A threonine near the start of a helix, just past a loop of glycines and acidic residues, marks our site on the DUF1311 domain-containing protein from Luteibacter anthropi. The binder is a 63-residue minibinder with two helices. Every structure and every change in binding described here is computed, not measured.

Target sequence: MWCKSISAVLLFTTILNSSVALAKQSSADRPAEIGLRLSYQECINASGGVNPAMRDCMSVEFAFQDERLNAVYKKLMGTLVAEEKQLLRNEERSWIRHKDAACSAGDEPGQTDEVTAYDCVVIETARRAQELEHRIGK

Starting binder: MPSKIFDPSLSKEEQLELLIKRFERQMAHFEEYADYYSPVPAPIILRMAYEDLLTDAAKILKQ

The predicted pose of the binder on its target:
Amino acid sequence: MWCKSISAVLLFTTILNSSVALAKQSSADRPAEIGLRLSYQECINASGGVNPAMRDCMSVEFAFQDERLNAVYKKLMGTLVAEEKQLLRNEERSWIRHKDAACSAGDEPGQTDEVTAYDCVVIETARRAQELEHRIGK
Amino acid sequence: MPSKIFDPSLSKEEQLELLIKRFERQMAHFEEYADYYSPVPAPIILRMAYEDLLTDAAKILKQ
């Protein structure tokens, strides 16, 4: 009885570990690759996972990333001819719609939904700033 | 605007169904989160979702 039960437990454990490994195989951008500051990670770590403290961390990082995005957008605009400026304006409007849809907290949001939506906005803003920065300079 | 989950015009069954839908959405988002880098650790997101669910379910049942 115990020998059969032990064998079954080992098989279940192996299956569960394989499932976790498969879920981890998706691609990911590292924070430094998209320009998230180390102070953001440090702030989140210091929060202890407390919701209001985490939102404060996100607010500070969002302010930085939003300013970064606005600055690079203005710089890129300054390098473009009129037709290209219009294309970039259209791209930015489309990106805003994409960000709002992708980072929606959904219907009847709880505190968890609000936190994850805000983090999504921070990350998407940093990614967009990086994308535009890559278009500047040769 | 008050949350529909705690709307007193709804039955407890209806409130729990809305709560379950919220939890299901949070789990779908968590799976996407695991594929996407975030400075917020995934175990913290999962713990918050369970705490929200259990707290709100207990609140509905005690009404």

Each variant is made from, and compared with, the best design so far, called the parent sequence. Mutations always refer to the binder.

## Variant 1: R22Y

Problem: Binder R22, in the first helix, rests against target G110. In what direction, if any, would R22Y move predicted binding?

Solution: Sharply downward. No reliable pose emerges, so the parent sequence stays. A rigid, uncharged ring may suit this acidic loop less well than a flexible, positive arginine.

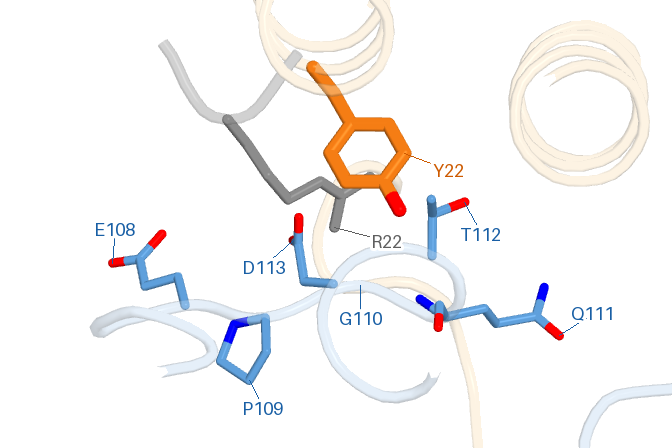
R22Y near target G110 and D113, with the old side chain gray, the new one orange and target residues blue. Throughout, dashed lines are the polar contacts of just the one model drawn; the text goes by what most predictions agree on, which may be fewer bonds.

## Variant 2: Q26N

Problem: Binder Q26, a turn further along, touches and hydrogen-bonds to target D113. How would you describe the impact of Q26N?

Solution: Strongly positive, the model predicts, and this becomes the parent sequence. N26 keeps the hydrogen bond and lies against target T112. The pose shifts, bringing binder Y33 against target C120 and binder Y36 against target R30. The shorter amide may let the helix settle more snugly.

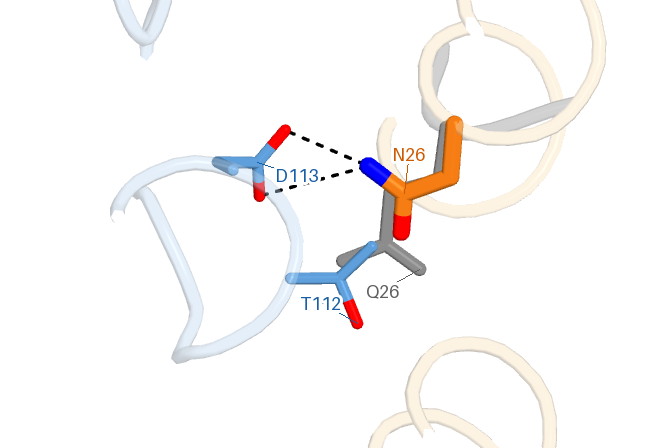
Q26N with target T112 and D113.

## Variant 3: P41Q

Problem: Binder P41, early in the second helix, only grazes target I44. What's P41Q likely to do to binding?

Solution: Likely enhance it, so the mutation joins the parent sequence. The glutamine leans on target I44 and hydrogen-bonds to target D119, which proline cannot do. That bond plausibly helps, though the pose also shifts and binder S3 and K4 let go of target E108.

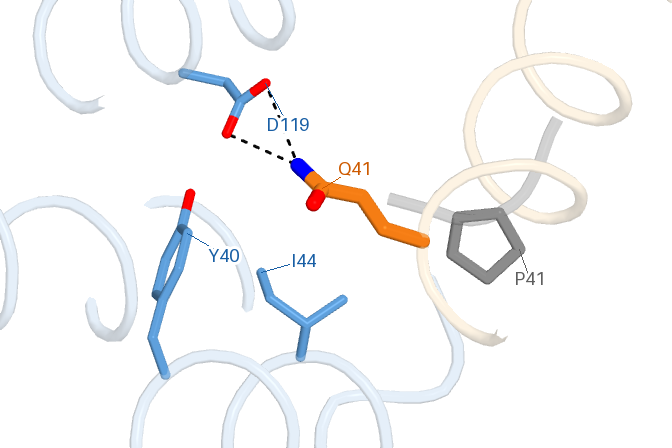
P41Q with target Y40, I44 and D119.

## Variant 4: Y33L

Problem: Binder Y33, in the first helix, covers target C120, I123 and E124 and hydrogen-bonds to E124. Which way, if any, would Y33L move binding?

Solution: Far downward in the prediction, and it is dropped. Leucine still meets target C120 and I123 but no longer reaches E124. Greasy contact alone seems insufficient here.

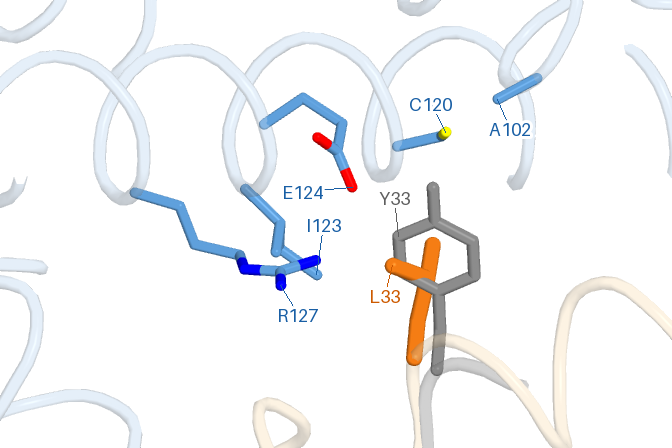
Y33L with target C120, I123 and E124.

## Variant 5: K4R

Problem: Binder K4, in the N-terminal loop, currently has no lasting contact with the target. What impact would you expect from K4R?

Solution: Negligible, most likely, and the parent sequence stands. Arginine finds no steady partner either, and it preserves the charge.

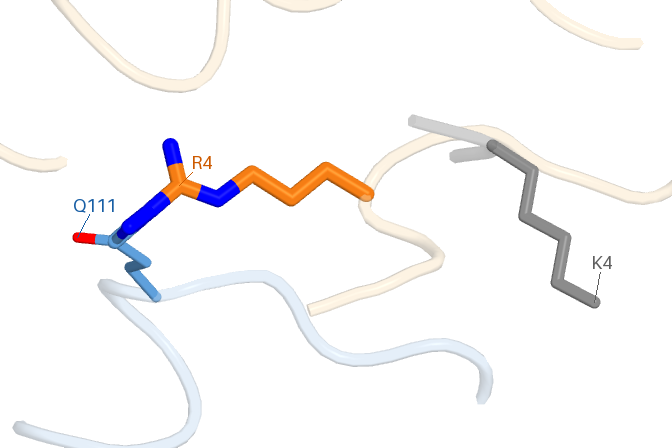
K4R near target Q111, with the old binder laid onto the new pose.

## Variant 6: Y36Q/I44A

Problem: Binder Y36, ending the first helix, touches target R30, I34, I123 and R127 and hydrogen-bonds to R127. Binder I44, in the second helix, touches target M54. What's Y36Q/I44A likely to do to binding?

Solution: Likely diminish it, so neither mutation is kept. Q36 retains only target R30 and I123, while A44 sits by target G49 and M54. Both positions lose bulk, and we cannot tell which loss matters.

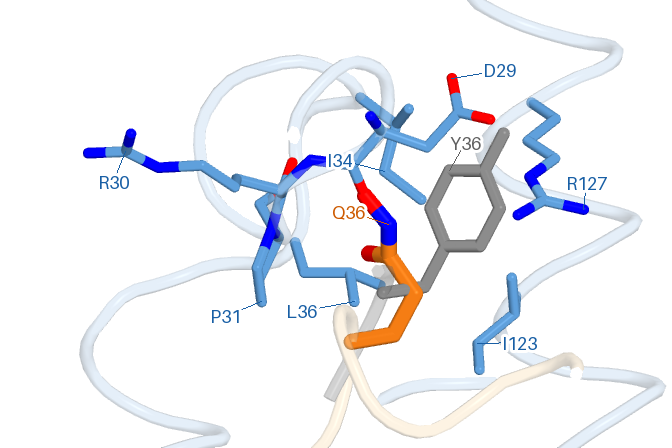
Y36Q with target R30, I34, I123 and R127.

## Variant 7: Y33F/Y36D

Problem: Binder Y33 and Y36 share target I123 and hydrogen-bond to target E124 and R127, respectively. In what direction, if any, would Y33F/Y36D move binding?

Solution: Steeply downward, by the model's estimate, and the pair is discarded. D36 forms a salt bridge with target R127, but F33 touches only target C120. The new charge pair evidently fails to offset what is lost.

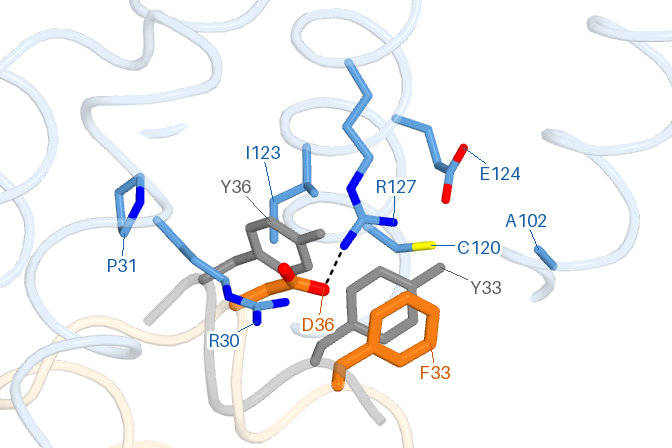
Y33F/Y36D with target C120, I123, E124 and R127.

## Variant 8: Y33F

Problem: Binder Y33 offers its ring to target C120, I123 and E124, and its hydroxyl to E124. How would you describe the impact of Y33F alone?

Solution: Very negative, most likely, so tyrosine stays. Phenylalanine touches the same residues but cannot make the hydrogen bond. Together with Y33L, this points to the hydroxyl as the crucial feature.

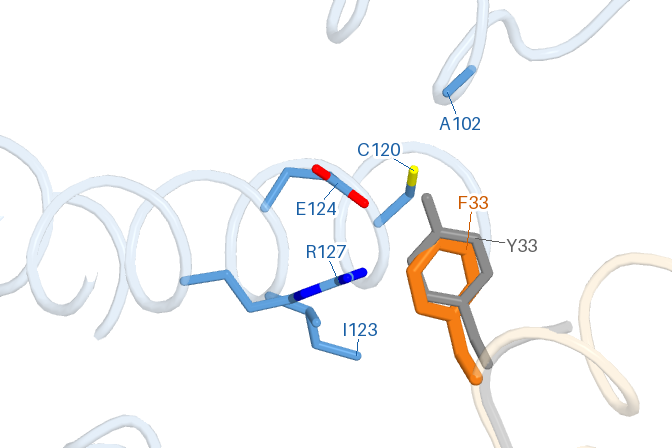
Y33F with target C120, I123 and E124.

## Variant 9: Y36M/R47E

Problem: Binder Y36 lies between target R30 and R127, while binder R47, in the second helix, has no stable partner. What's Y36M/R47E likely to do to binding?

Solution: Likely diminish it greatly, and both are dropped. The model cannot place this binder with confidence. Reversing a charge near an acid-rich site could contribute, but neither mutation is isolated.

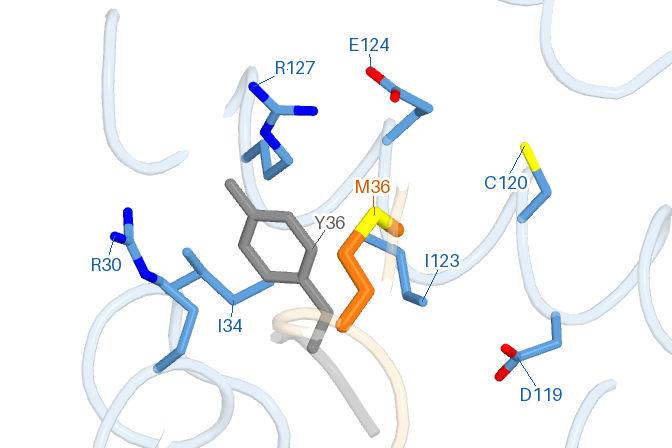
Y36M with target R30, I123 and R127, the variant laid onto the earlier design's pose.

## Variant 10: Y36A

Problem: Binder Y36 spreads across target R30, I34, I123 and R127. Where, if anywhere, would Y36A move binding?

Solution: Nowhere; predicted binding stays about level, and the parent sequence is retained. Alanine touches only target I123, while binder Y33 picks up target R127, perhaps compensating. The large ring appears dispensable, so its loss alone hardly explains the earlier paired results.

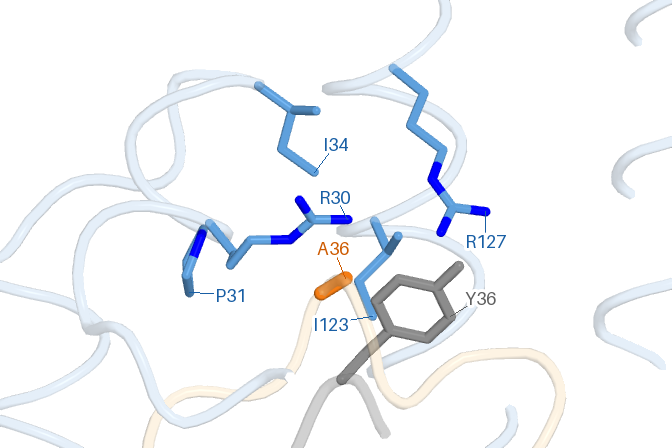
Y36A with target R30, I34, I123 and R127.

## Variant 11: R22K/A49M

Problem: Binder R22 contacts target G110 and D113, and the backbone of binder A49, in the second helix, hydrogen-bonds to target T112. What impact would R22K/A49M have?

Solution: A heavily negative one is predicted, and neither is adopted. K22 makes a salt bridge with target D113, but M49 loses the backbone bond, and binder R25 leaves target G106 and D107. Either mutation could be disturbing the fit around this loop.

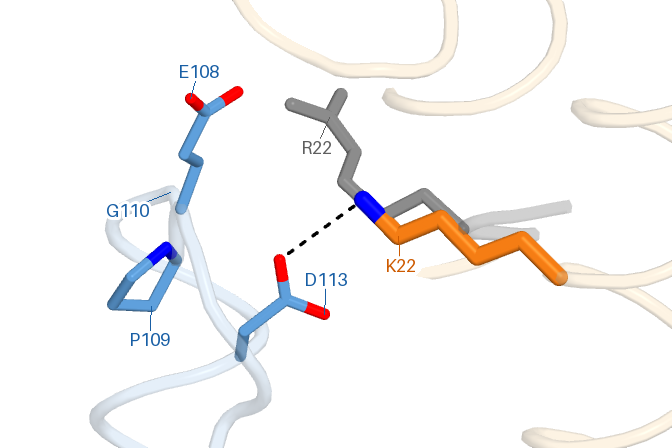
R22K with target E108, G110 and D113.

## Variant 12: N26G/M48Q

Problem: Binder N26 touches target T112 and hydrogen-bonds to D113. Binder M48, in the second helix, nestles among target M54, T112 and V115. What's N26G/M48Q likely to do to binding?

Solution: Likely weaken it severely, so the parent sequence holds. G26 loses the hydrogen bond. Q48 gains bonds to target N51 and the G49 backbone but abandons target M54 and V115. Lost hydrophobic contact and a helix-loosening glycine are both plausible causes.

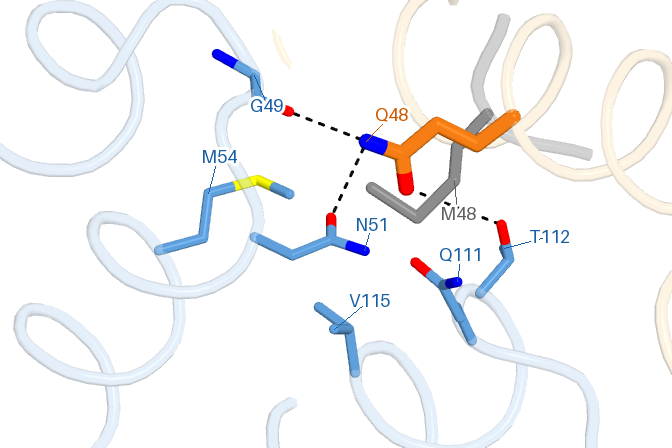
M48Q with target G49, N51, M54 and V115.

## Variant 13: S38L/P39T

Problem: Between the helices, binder S38 touches target Q41, and binder P39 just brushes it. Which way, if any, would S38L/P39T move binding?

Solution: Far downward, the model suggests, and the pair is set aside. L38 adds target P31 and Y40, while T39 remains marginal. These contacts do not explain the drop; the turn may rely on serine or proline for its shape.

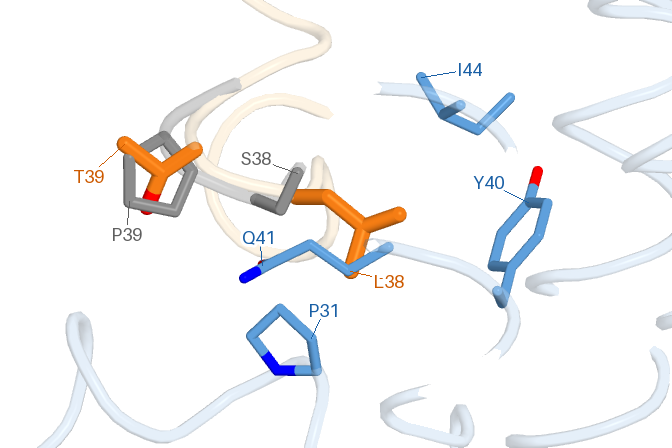
S38L/P39T with target P31, Y40 and Q41.

## Variant 14: D35E/I44F

Problem: Binder D35, late in the first helix, touches target R30, and binder I44 touches target M54. How would you describe the impact of D35E/I44F?

Solution: Positive, most likely, and both enter the parent sequence. The longer E35 forms a salt bridge with target R30. F44 spreads over target I44, G48, G49 and M54, where the glycines leave room for a flat ring. Either or both could account for the gain.

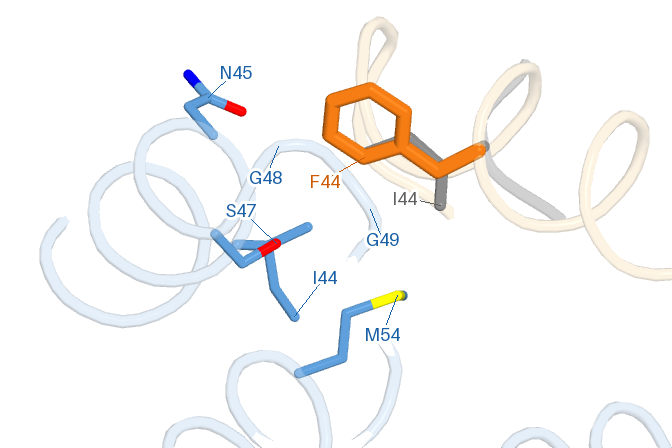
I44F with target I44, G48, G49 and M54.

## Variant 15: H29Y

Problem: Binder H29, in the first helix, rests on target T116 and C120. What's H29Y likely to do to binding?

Solution: Likely almost nothing, so histidine remains. Y29 only skims target T116, while binder Y37 trades contact with target I123 for a hydrogen bond to D119. The changes may roughly cancel.

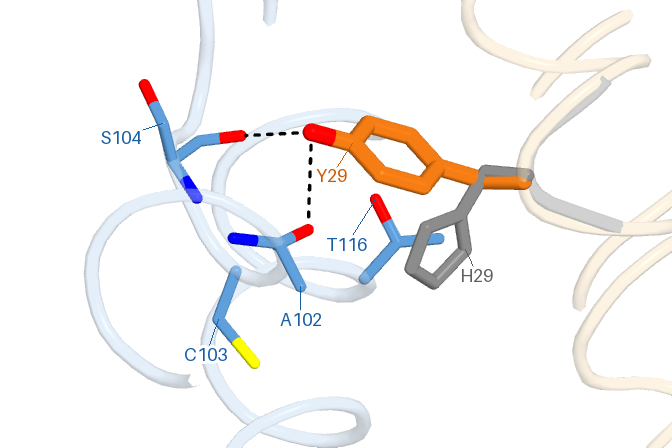
H29Y near target A102 and T116, with the old binder laid onto the new pose.

## Variant 16: E35R/Y36I

Problem: Binder E35 pairs with target R30, and binder Y36 now hydrogen-bonds to both target R30 and R127. In what direction, if any, would E35R/Y36I move predicted binding?

Solution: Sharply downward, and neither is kept. R35 puts a positive charge beside target R30, and I36 touches only target I123. Since Y36A was tolerated in an earlier parent sequence, repulsion is the stronger suspect, though isoleucine may also fit badly.

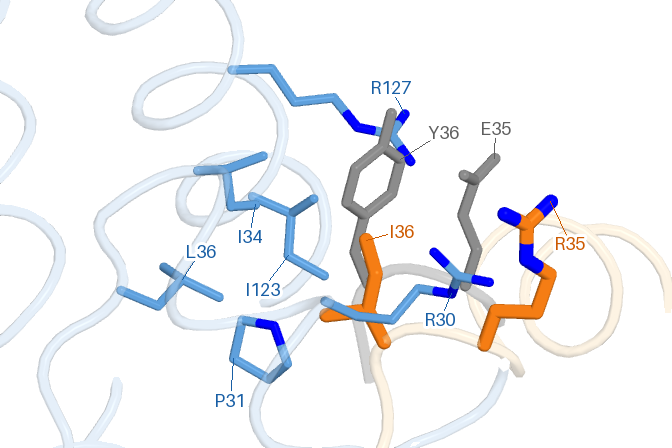
E35R/Y36I with target R30, I123 and R127.

## Variant 17: D52Q

Problem: Binder D52, in the second helix, hydrogen-bonds to target Q111 and to the side chain and backbone of target T112. What impact would you expect from D52Q?

Solution: Negative, most likely, so aspartate stays. Q52 still bonds to target T112 but loses Q111, and the backbones of binder M48 and A49 release T112. A short, charged carboxylate probably caps the start of this target helix better than a longer amide.

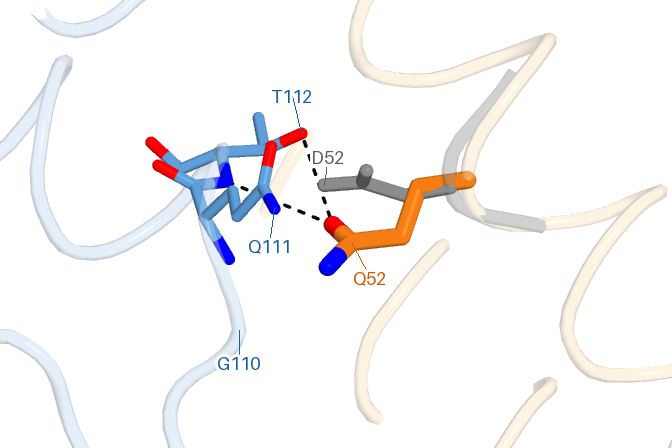
D52Q with target G110, Q111 and T112.

## Variant 18: D52S

Problem: The same binder D52 holds target Q111 and T112 through its carboxylate. What's D52S likely to do to binding?

Solution: Likely diminish it greatly, and the parent sequence stands. Serine scarcely reaches target T112 and makes none of those hydrogen bonds. It seems too short, losing even what glutamine preserved.

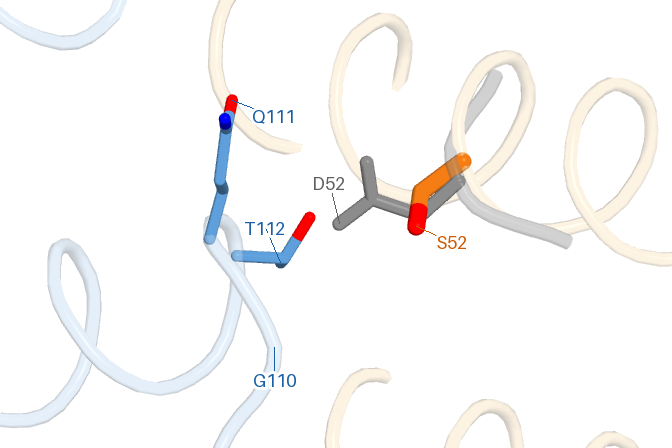
D52S with target G110, Q111 and T112.

## What the target wants

The best design carries Q26N/D35E/P41Q/I44F and is predicted to bind far better than the start, with a confidently modelled interface.

Final binder: MPSKIFDPSLSKEEQLELLIKRFERNMAHFEEYAEYYSPVQAPFILRMAYEDLLTDAAKILKQ

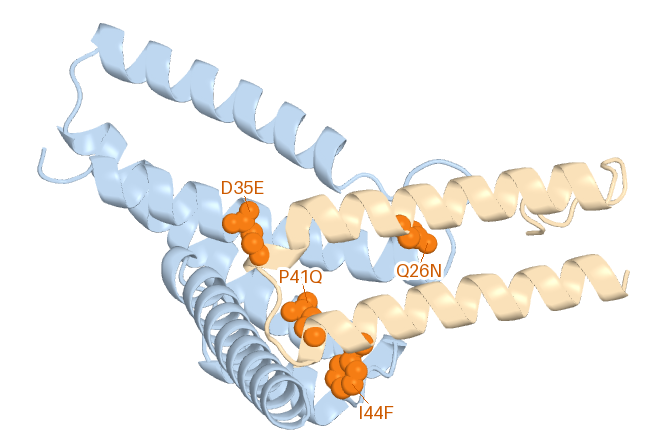
The final complex, with the target pale blue, the binder pale orange and side chains that differ from the start as orange spheres.

The predictions favor precise polar contacts around target T112 and D113: a short amide at binder position 26 and aspartate at 52. In the modelled interface, binder R22 and R25 line the acidic loop, while the backbones of binder M48 and A49 also hold target T112.

Further along, they favor tyrosine at binder position 33, its hydroxyl reaching target E124, and glutamine at 41, reaching target D119. Glutamate at binder position 35, facing target R30, and phenylalanine at 44, over the target's glycines and M54, are favored as a pair. Binder positions 4, 29 and 36 each tolerate a substitution without predicted gain.

The predictions argue against removing the hydroxyl at binder position 33, replacing the carboxylate at 52, or putting tyrosine at 22. Paired mutations suggest, less firmly, avoiding positive charge beside target R30, glycine at binder position 26, a polar residue at 48, bulk at 49, and changes to the turn at 38 and 39.